The binder, a 64-residue helical hairpin, covers a mixed surface on a putative tubby C-terminal-like domain-containing protein from sunflower (Helianthus annuus). One part is a largely hydrophobic helix face, and the other is a patch of strands and loops rich in charged side chains. All structures and binding effects here are computed predictions, not experimental findings.

Target: MMAQPSGAPVFPPFSVIGPQFVTPEPLEIIVKKYPGRNLMITDTNHTIMFRVKECKTNRLQLALLDANEKPIVMLQKAFSLHNRWNVFKGESVSDSDMIFTAKTETMKFKANVIMMLANKMRSKDVCDLRIKGSWSMGNITIYKGDSSTVVAQMHKPQDTKYAANKFTATIQPNMDYACVVALFAIVEYEENPTLIGAAAKIKSYENTIDTVGNFITKK

Starting binder: MSREKLEKEKKELQAYYKRLKKLLKKMREAKKNMGVFSDEEIDFVESEKQLTYDSIEDLKQKLQ

Predicted starting complex, target first:
């Protein structure tokens, strides 16, 4: 048996949502876009790990669900001029459950997101993670702090019509992979923002069709 | 996730796909004939339709 030298630096465990989402081994996940701003996340054996769903009662809220469809994280977009998300552990949006915030500067193909852990012991805001890239380019990359150290990276599958909504991501050891999924969901929302949920937009278009009358189409 | 839940999800997505196809046809005709709906609004429905199609195909594979 041959000893292998350490080839890459390993940063310390970075538990954000829970220690069960931190593993000493690199992880590859499959991320699939579903209609209505829904995501499904599986491992490489296609076993469901998470889902992300837009909340029916508040279109500015997303829920991260575990494999049993239990909400484990709530993501809430703030009504502010500074484009901020507040992220909460569990099923509530109470300030006592807040685990991090994210400030977003997102153009259609170029996200720039600063994630900051909720920690009142800090004297000022600190960039804990930085997220760049876009879903449409399939190149979302998460960096540790304001460094060039990559802790997660999305990859676009090559060469299939039916894979346009399917992406893979590699997640470095010790990175909270549920946190990575939450950050991907924020970027997806910001890339295609809406104040009205997808179902409500579809219904609105149907109502517009009904209003302009039946003479637009013949049976 | 149970097979029953996946089958129900697939049926719901199939109904949604048919609804989106019908809507998109009417939106294109309304745009041409009445100047109603922007290209962005049509693109939104087209994207939703494609995502729905892909989701259905994914569920079919899981249900084999």
């Amino acid at each position: 048996m041959m000893a292998q030298p350490s080839g890459a630096p390993v940063f310390p465990p970075f538990s954000v949502i829970g220690p069960q989402f931190v593993t000493p081994e690199p992880l590859e996940i499959i991320v699939k876009k579903y209609p209505g701003r829904n995501l499904m996340i599986t491992d490489t054996n296609h076993t469901i790990m998470f889902r992300v769903k837009e909340c029916k009662t508040n279109r500015l809220q997303l829920a991260l669900l575990d494999a049993n469809e239990k909400p484990i994280v709530m993501l809430q977009k703030a009504f502010s001029l500074h484009n901020r998300w507040n992220v909460f552990k569990g099923e509530s949006v109470s300030d006592s459950d807040m685990i991090f915030t994210a400030k977003t500067e997102t153009m259609k193909f170029k996200a720039n997101v600063i994630m900051m852990l909720a920690n009142k012991m800090r004297s000022k805001d600190v960039c804990d993670l930085r997220i760049k890239g876009s879903w449409s380019m399939g190149n979302i990359t998460i960096y540790k702090g304001d460094s060039s150290t990559v802790v997660a990276q999305m990859h676009k599958p090559q060469d299939t019509k039916y894979a346009a909504n399917k992406f893979t991501a590699t997640i470095q050891p010790n990175m909270d992979y549920a946190c990575v999924v939450a950050l991907f969901a924020i970027v997806e929302y910001e890339e295609n923002p809406t104040l009205i949920g997808a179902a409500a937009k579809i219904k609105s278009y149907e109502n517009t069709i009904d209003t302009v009358g039946n003479f637009i189409t013949k049976k | 996730m149970s097979r029953e839940k996946l089958e129900k999800e697939k049926k719901e997505l199939q109904a949604y796909y048919k609804r989106l196809k019908k809507l998109l046809k009417k939106m294109r005709e309304a745009k041409k004939n009445m100047g109603v709906f922007s290209d962005e609004e049509i693109d939104f429905v087209e994207s939703e339709k494609q995502l729905t199609y892909d989701s259905i195909e994914d569920l079919k594979q899981k249900l084999q």

Each variant adds mutations to the working design, the best binder so far, and is compared with it.

## Variant 1

The predicted effect of L13F + M34L + K62H on binding is strongly favorable, and this becomes the working design. On helix 1, F13 adds target Y34 to leucine's contact with P35, while L34 lies against target V212 and I216 instead of F215 and I216. On helix 2, K62 sits near the target's like-charged K32, whereas H62 hydrogen-bonds to K32 and the H46 backbone. Relieving that repulsion plausibly helps, but no mutation is isolated.

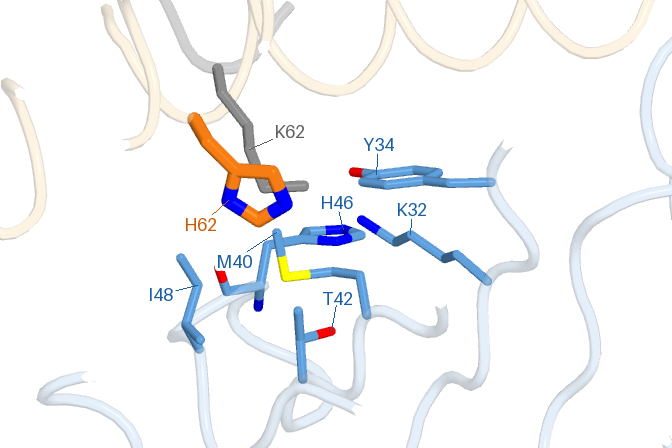
K62H near target K32, H46 and I48, with the old side chain gray, the new one orange and target residues blue. Dashes in these pictures mark polar contacts in a single prediction; the text goes by what most predictions agree on, which may be fewer bonds.

## Variant 2

Modelled binding after F13Y + K26N is essentially unchanged. The tyrosine hydroxyl adds hydrogen bonds to target N38 and the P35 backbone, but binder E9 loses its own bond to N38, so the changes may cancel. Position 26, on helix 1, touches target I209 either way. Neither mutation is kept.

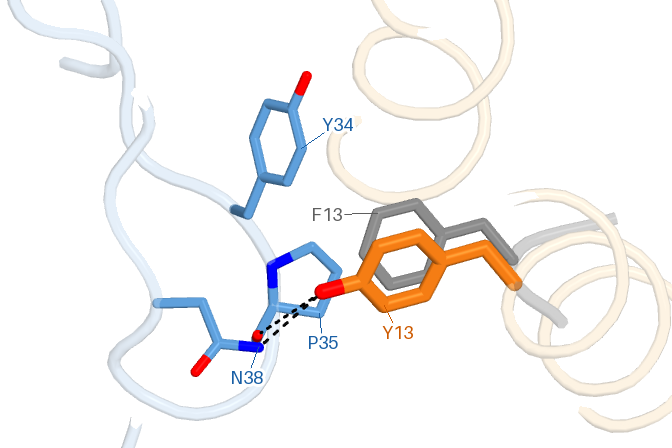
F13Y beside target Y34, P35 and N38.

## Variant 3

K5S + S55A moves predicted binding up, and both join the working design. On helix 1, S5 hydrogen-bonds to target E69, which lysine merely rests against. On helix 2, A55 keeps serine's contact with target Y34, and neighboring binder D54 gains a hydrogen bond to target N165. Alanine favors helices and may suit the aromatic ring, though either mutation could be responsible.

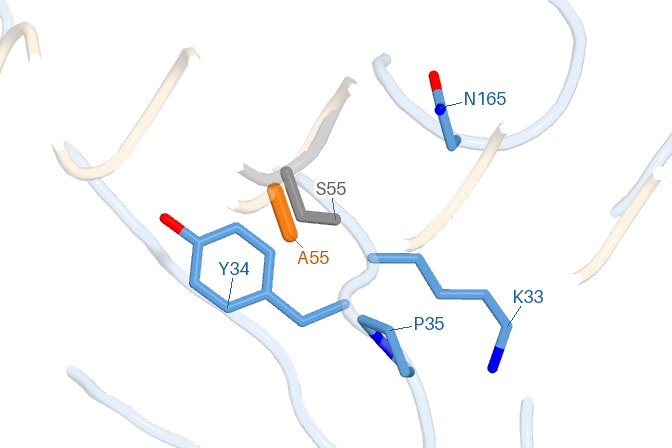
S55A with target K33, Y34, P35 and N165.

## Variant 4

The M1F + L23A variant's computed hold on the target is neither firmer nor looser, so the working design stands. At the N-terminus, F1 keeps methionine's contacts and adds packing against target L65 and A67. On helix 1, A23 gives up leucine's packing against target I202, Y205 and E206, only grazing that helix. A gain may be masking a loss.

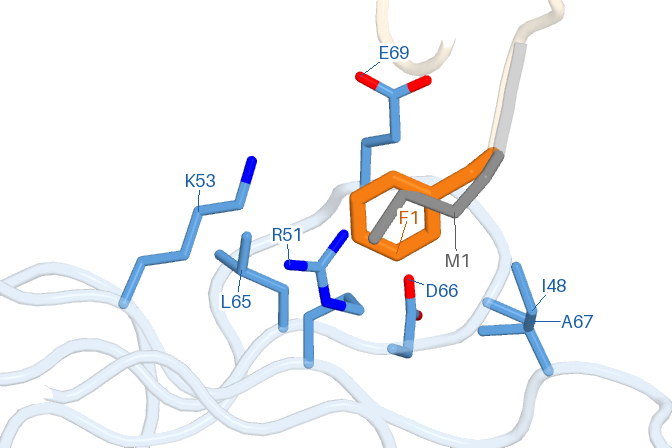
M1F among target I48, R51, L65, A67 and E69.

## Variant 5

S5N + D58E has an unfavorable predicted effect on binding and is dropped. N5 still hydrogen-bonds to target E69. On helix 2, E58 retains aspartate's salt bridge to target K32 and hydrogen bond to Y34, but binder H62 loses its bonds to target K32 and H46. The longer acid may disturb this corner.

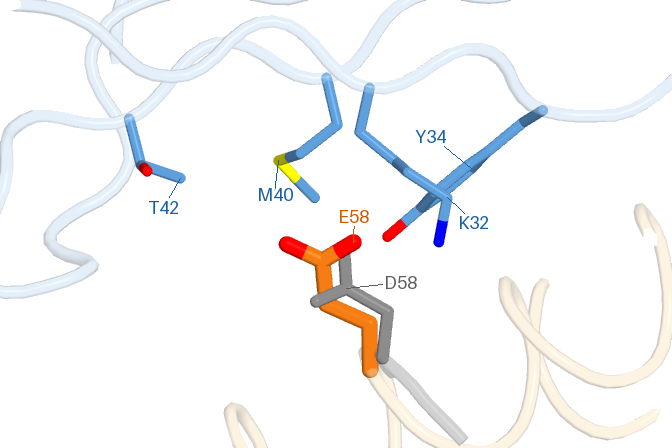
D58E near target K32, Y34, M40 and T42.

## Variant 6

Expected binding after E9K + T52I is sharply reduced, and neither is kept. On helix 1, E9 forms salt bridges with target R51 and K53 and a hydrogen bond with N38. Lysine forfeits these and brings a positive charge close to R51. Position 52, on helix 2, touches target P35 either way, making charge reversal the likelier cause.

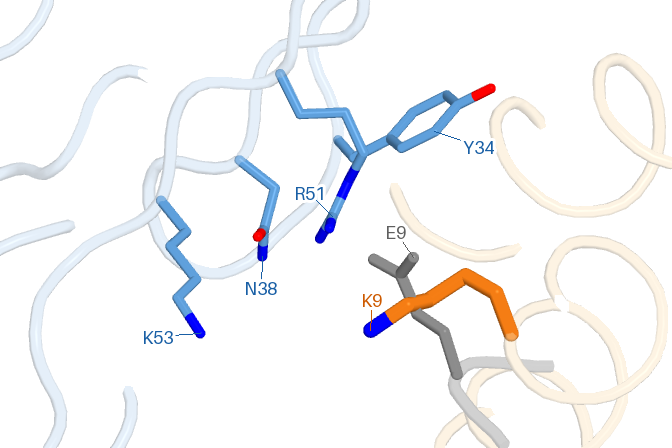
E9K facing target N38, R51 and K53.

## Variant 7

With M1E + E9K, predicted binding is down, and the working design stays. Methionine packs against target I48, R51 and E69 and makes a backbone hydrogen bond with A67, whereas E1 finds no lasting contact. K9 only brushes target N38 and R51. The missing salt bridges probably matter again, though the detached N-terminus may contribute.

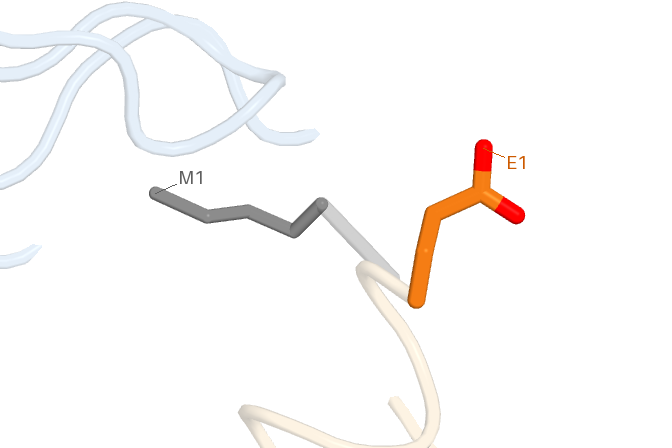
M1E, with the old binder laid onto the new pose and no target residue close enough to draw.

## Variant 8

The R19E + E41M + D58E variant's modelled grip is looser, and it is set aside. On helix 1, R19E replaces a salt bridge to target E206 with like charges side by side. E58 this time loses the polar bonds to target K32 and Y34. Position 41, on helix 2, stays against target Y205. Both sets of lost polar contacts are plausible causes.

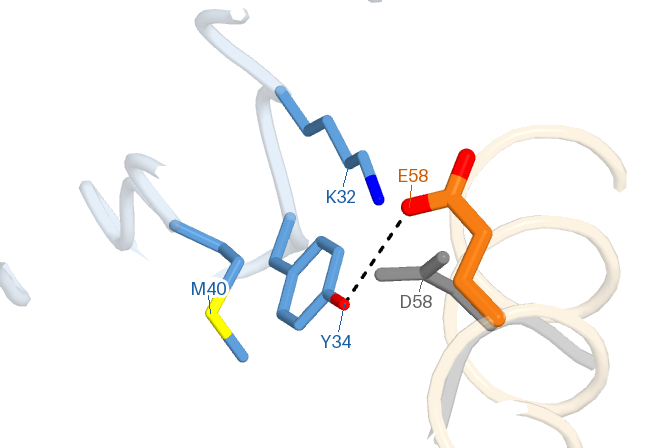
D58E beside target K32, Y34 and M40.

## Variant 9

The computed effect of E9Y + L23M + T52Y on binding is strongly unfavorable, so none carries forward. Y9 hydrogen-bonds to target R51 and E69, but a neutral side chain cannot replace glutamate's salt bridges. M23 adds target I209 to leucine's contacts, and Y52 still touches target P35. Losing the acid is the common thread with the E9K variants, although bulk at 52 may also hurt.

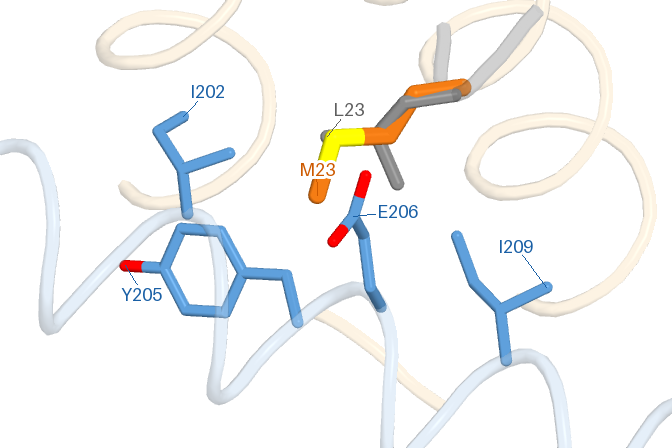
L23M against target I202, Y205, E206 and I209.

## Variant 10

After F13L + K26F + E41S, predicted binding is about the same, and the working design is retained. L13 keeps target P35 but lets go of Y34, while F26 and S41 still touch target I209 and Y205, respectively. This suggests that the ring at 13 is not the main source of the gain in variant 1.

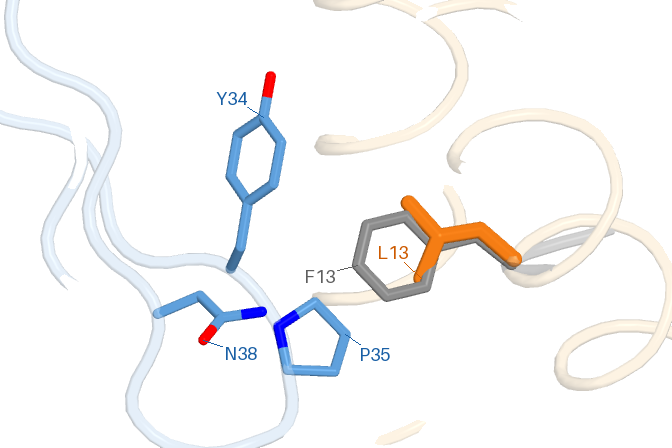
F13L near target Y34, P35 and N38.

## Variant 11

L23W + K26L + A55F sends expected binding far down and is discarded. W23 trades target Y205 for I209, and L26 remains on I209. F55 extends past target Y34 to R51. Binder F13 loses target Y34, and binder R19 loses its salt bridge to target E206. The large rings at 23 and 55 may be pushing their neighbors out of place.

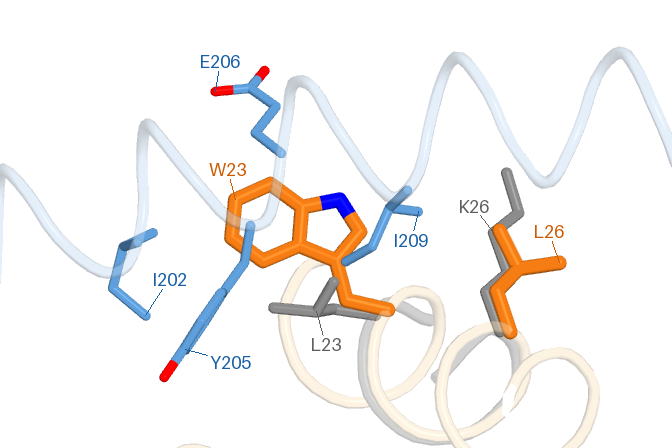
L23W + K26L along target I202, Y205, E206 and I209.

## Variant 12

The F44E + H62L variant is predicted to hold the target about as firmly, and it is not adopted. On helix 2, position 44 exchanges packing against target A198, K201 and I202 for a salt bridge to K201 and a hydrogen bond to Y205. L62 drops histidine's hydrogen bonds and rests on target M40. Avoiding a positive charge at 62 may matter more than those bonds.

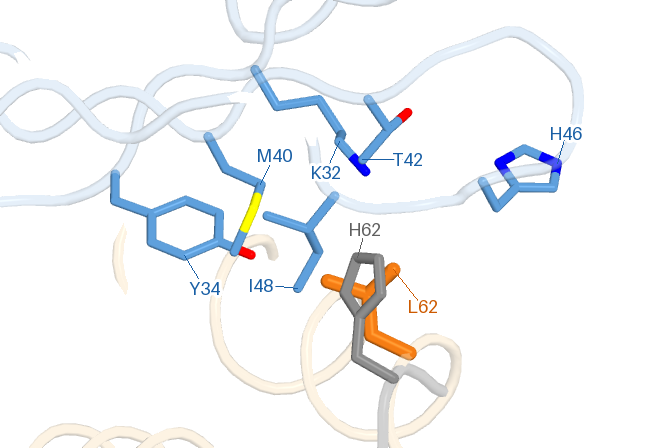
H62L among target K32, M40, H46 and I48.

## Variant 13

A30G + D58T is unfavorable for modelled binding, leaving the working design in place. On helix 1, alanine only skims target I209 and I216, and glycine loses even that and may destabilize the helix. T58 still touches target K32 and Y34, but without aspartate's salt bridge or hydrogen bond. Together with the D58E variants, this points to a preference for the short acid.

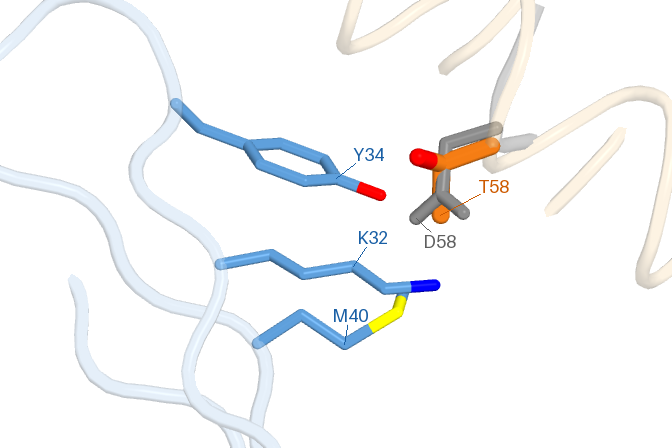
D58T next to target K32, Y34 and M40.

## Variant 14

Computed binding after S5N + K26F shows no real change, and neither is kept. N5 preserves the hydrogen bond to target E69, and F26 takes over lysine's contact with target I209. Since S5N appears tolerated here, D58E is the likelier cause of the decline in variant 5.

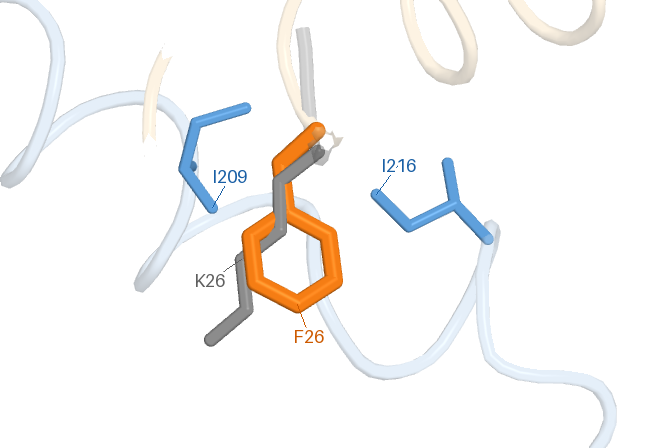
K26F near target I209 and I216.

## Variant 15

F13L + E40K + E41D leaves predicted binding flat and is not carried forward. L13 again touches target P35 but not Y34. Position 40, on helix 2, has no lasting target contact with either charge, and D41 adds a hydrogen bond to target Y205 without evident benefit.

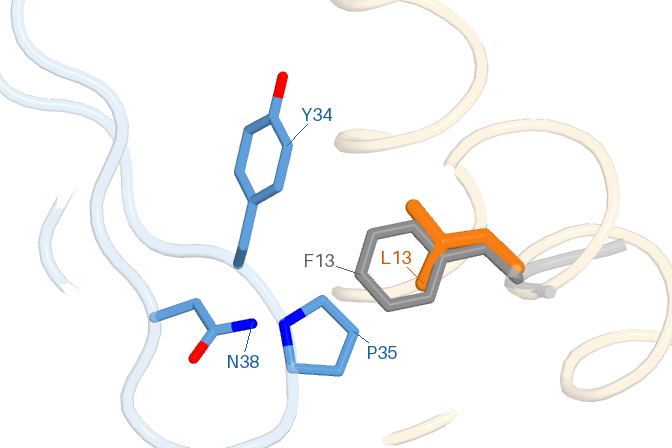
F13L alongside target Y34, P35 and N38.

## What the predictions favor

The best design overall is variant 3, which carries K5S + L13F + M34L + S55A + K62H. It has a confidently modelled interface and is predicted to bind far better than the starting binder.

Final binder: MSRESLEKEKKEFQAYYKRLKKLLKKMREAKKNLGVFSDEEIDFVESEKQLTYDAIEDLKQHLQ

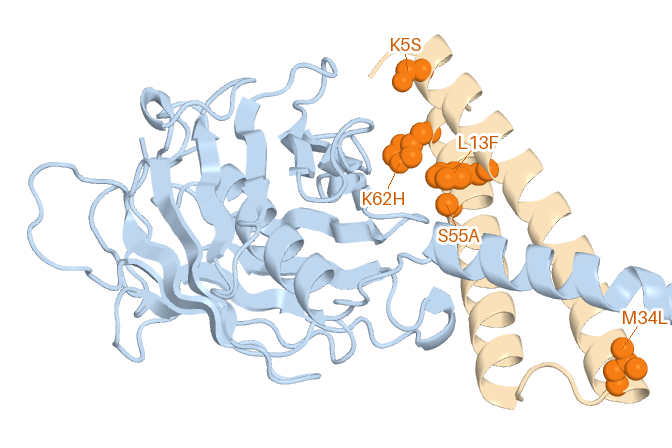
The final complex, with the target pale blue, the binder pale orange and side chains that differ from the start as orange spheres.

On the target helix, from I202 to I216, the modelled interface rests on hydrophobic binder residues L20, L23, M27, L34, F37 and V45, most of them never varied. Binder F13, Y16, L51, A55 and L59 cover the target's Y34–P35 loop, and M1 lies against target I48.

Around these patches, the predictions favor complementary charge: glutamate at binder position 9 for target R51 and K53, aspartate at 58 for target K32, and probably arginine at 19 for target E206. They also favor an uncharged residue at 62, a small polar one at 5 and alanine at 55. Positions 13, 26, 41 and 44 appear more forgiving. Although the evidence comes from combined mutations, the predictions argue against replacing the acids at 9 and 58, placing like charges together, or putting large rings at 23 and 55.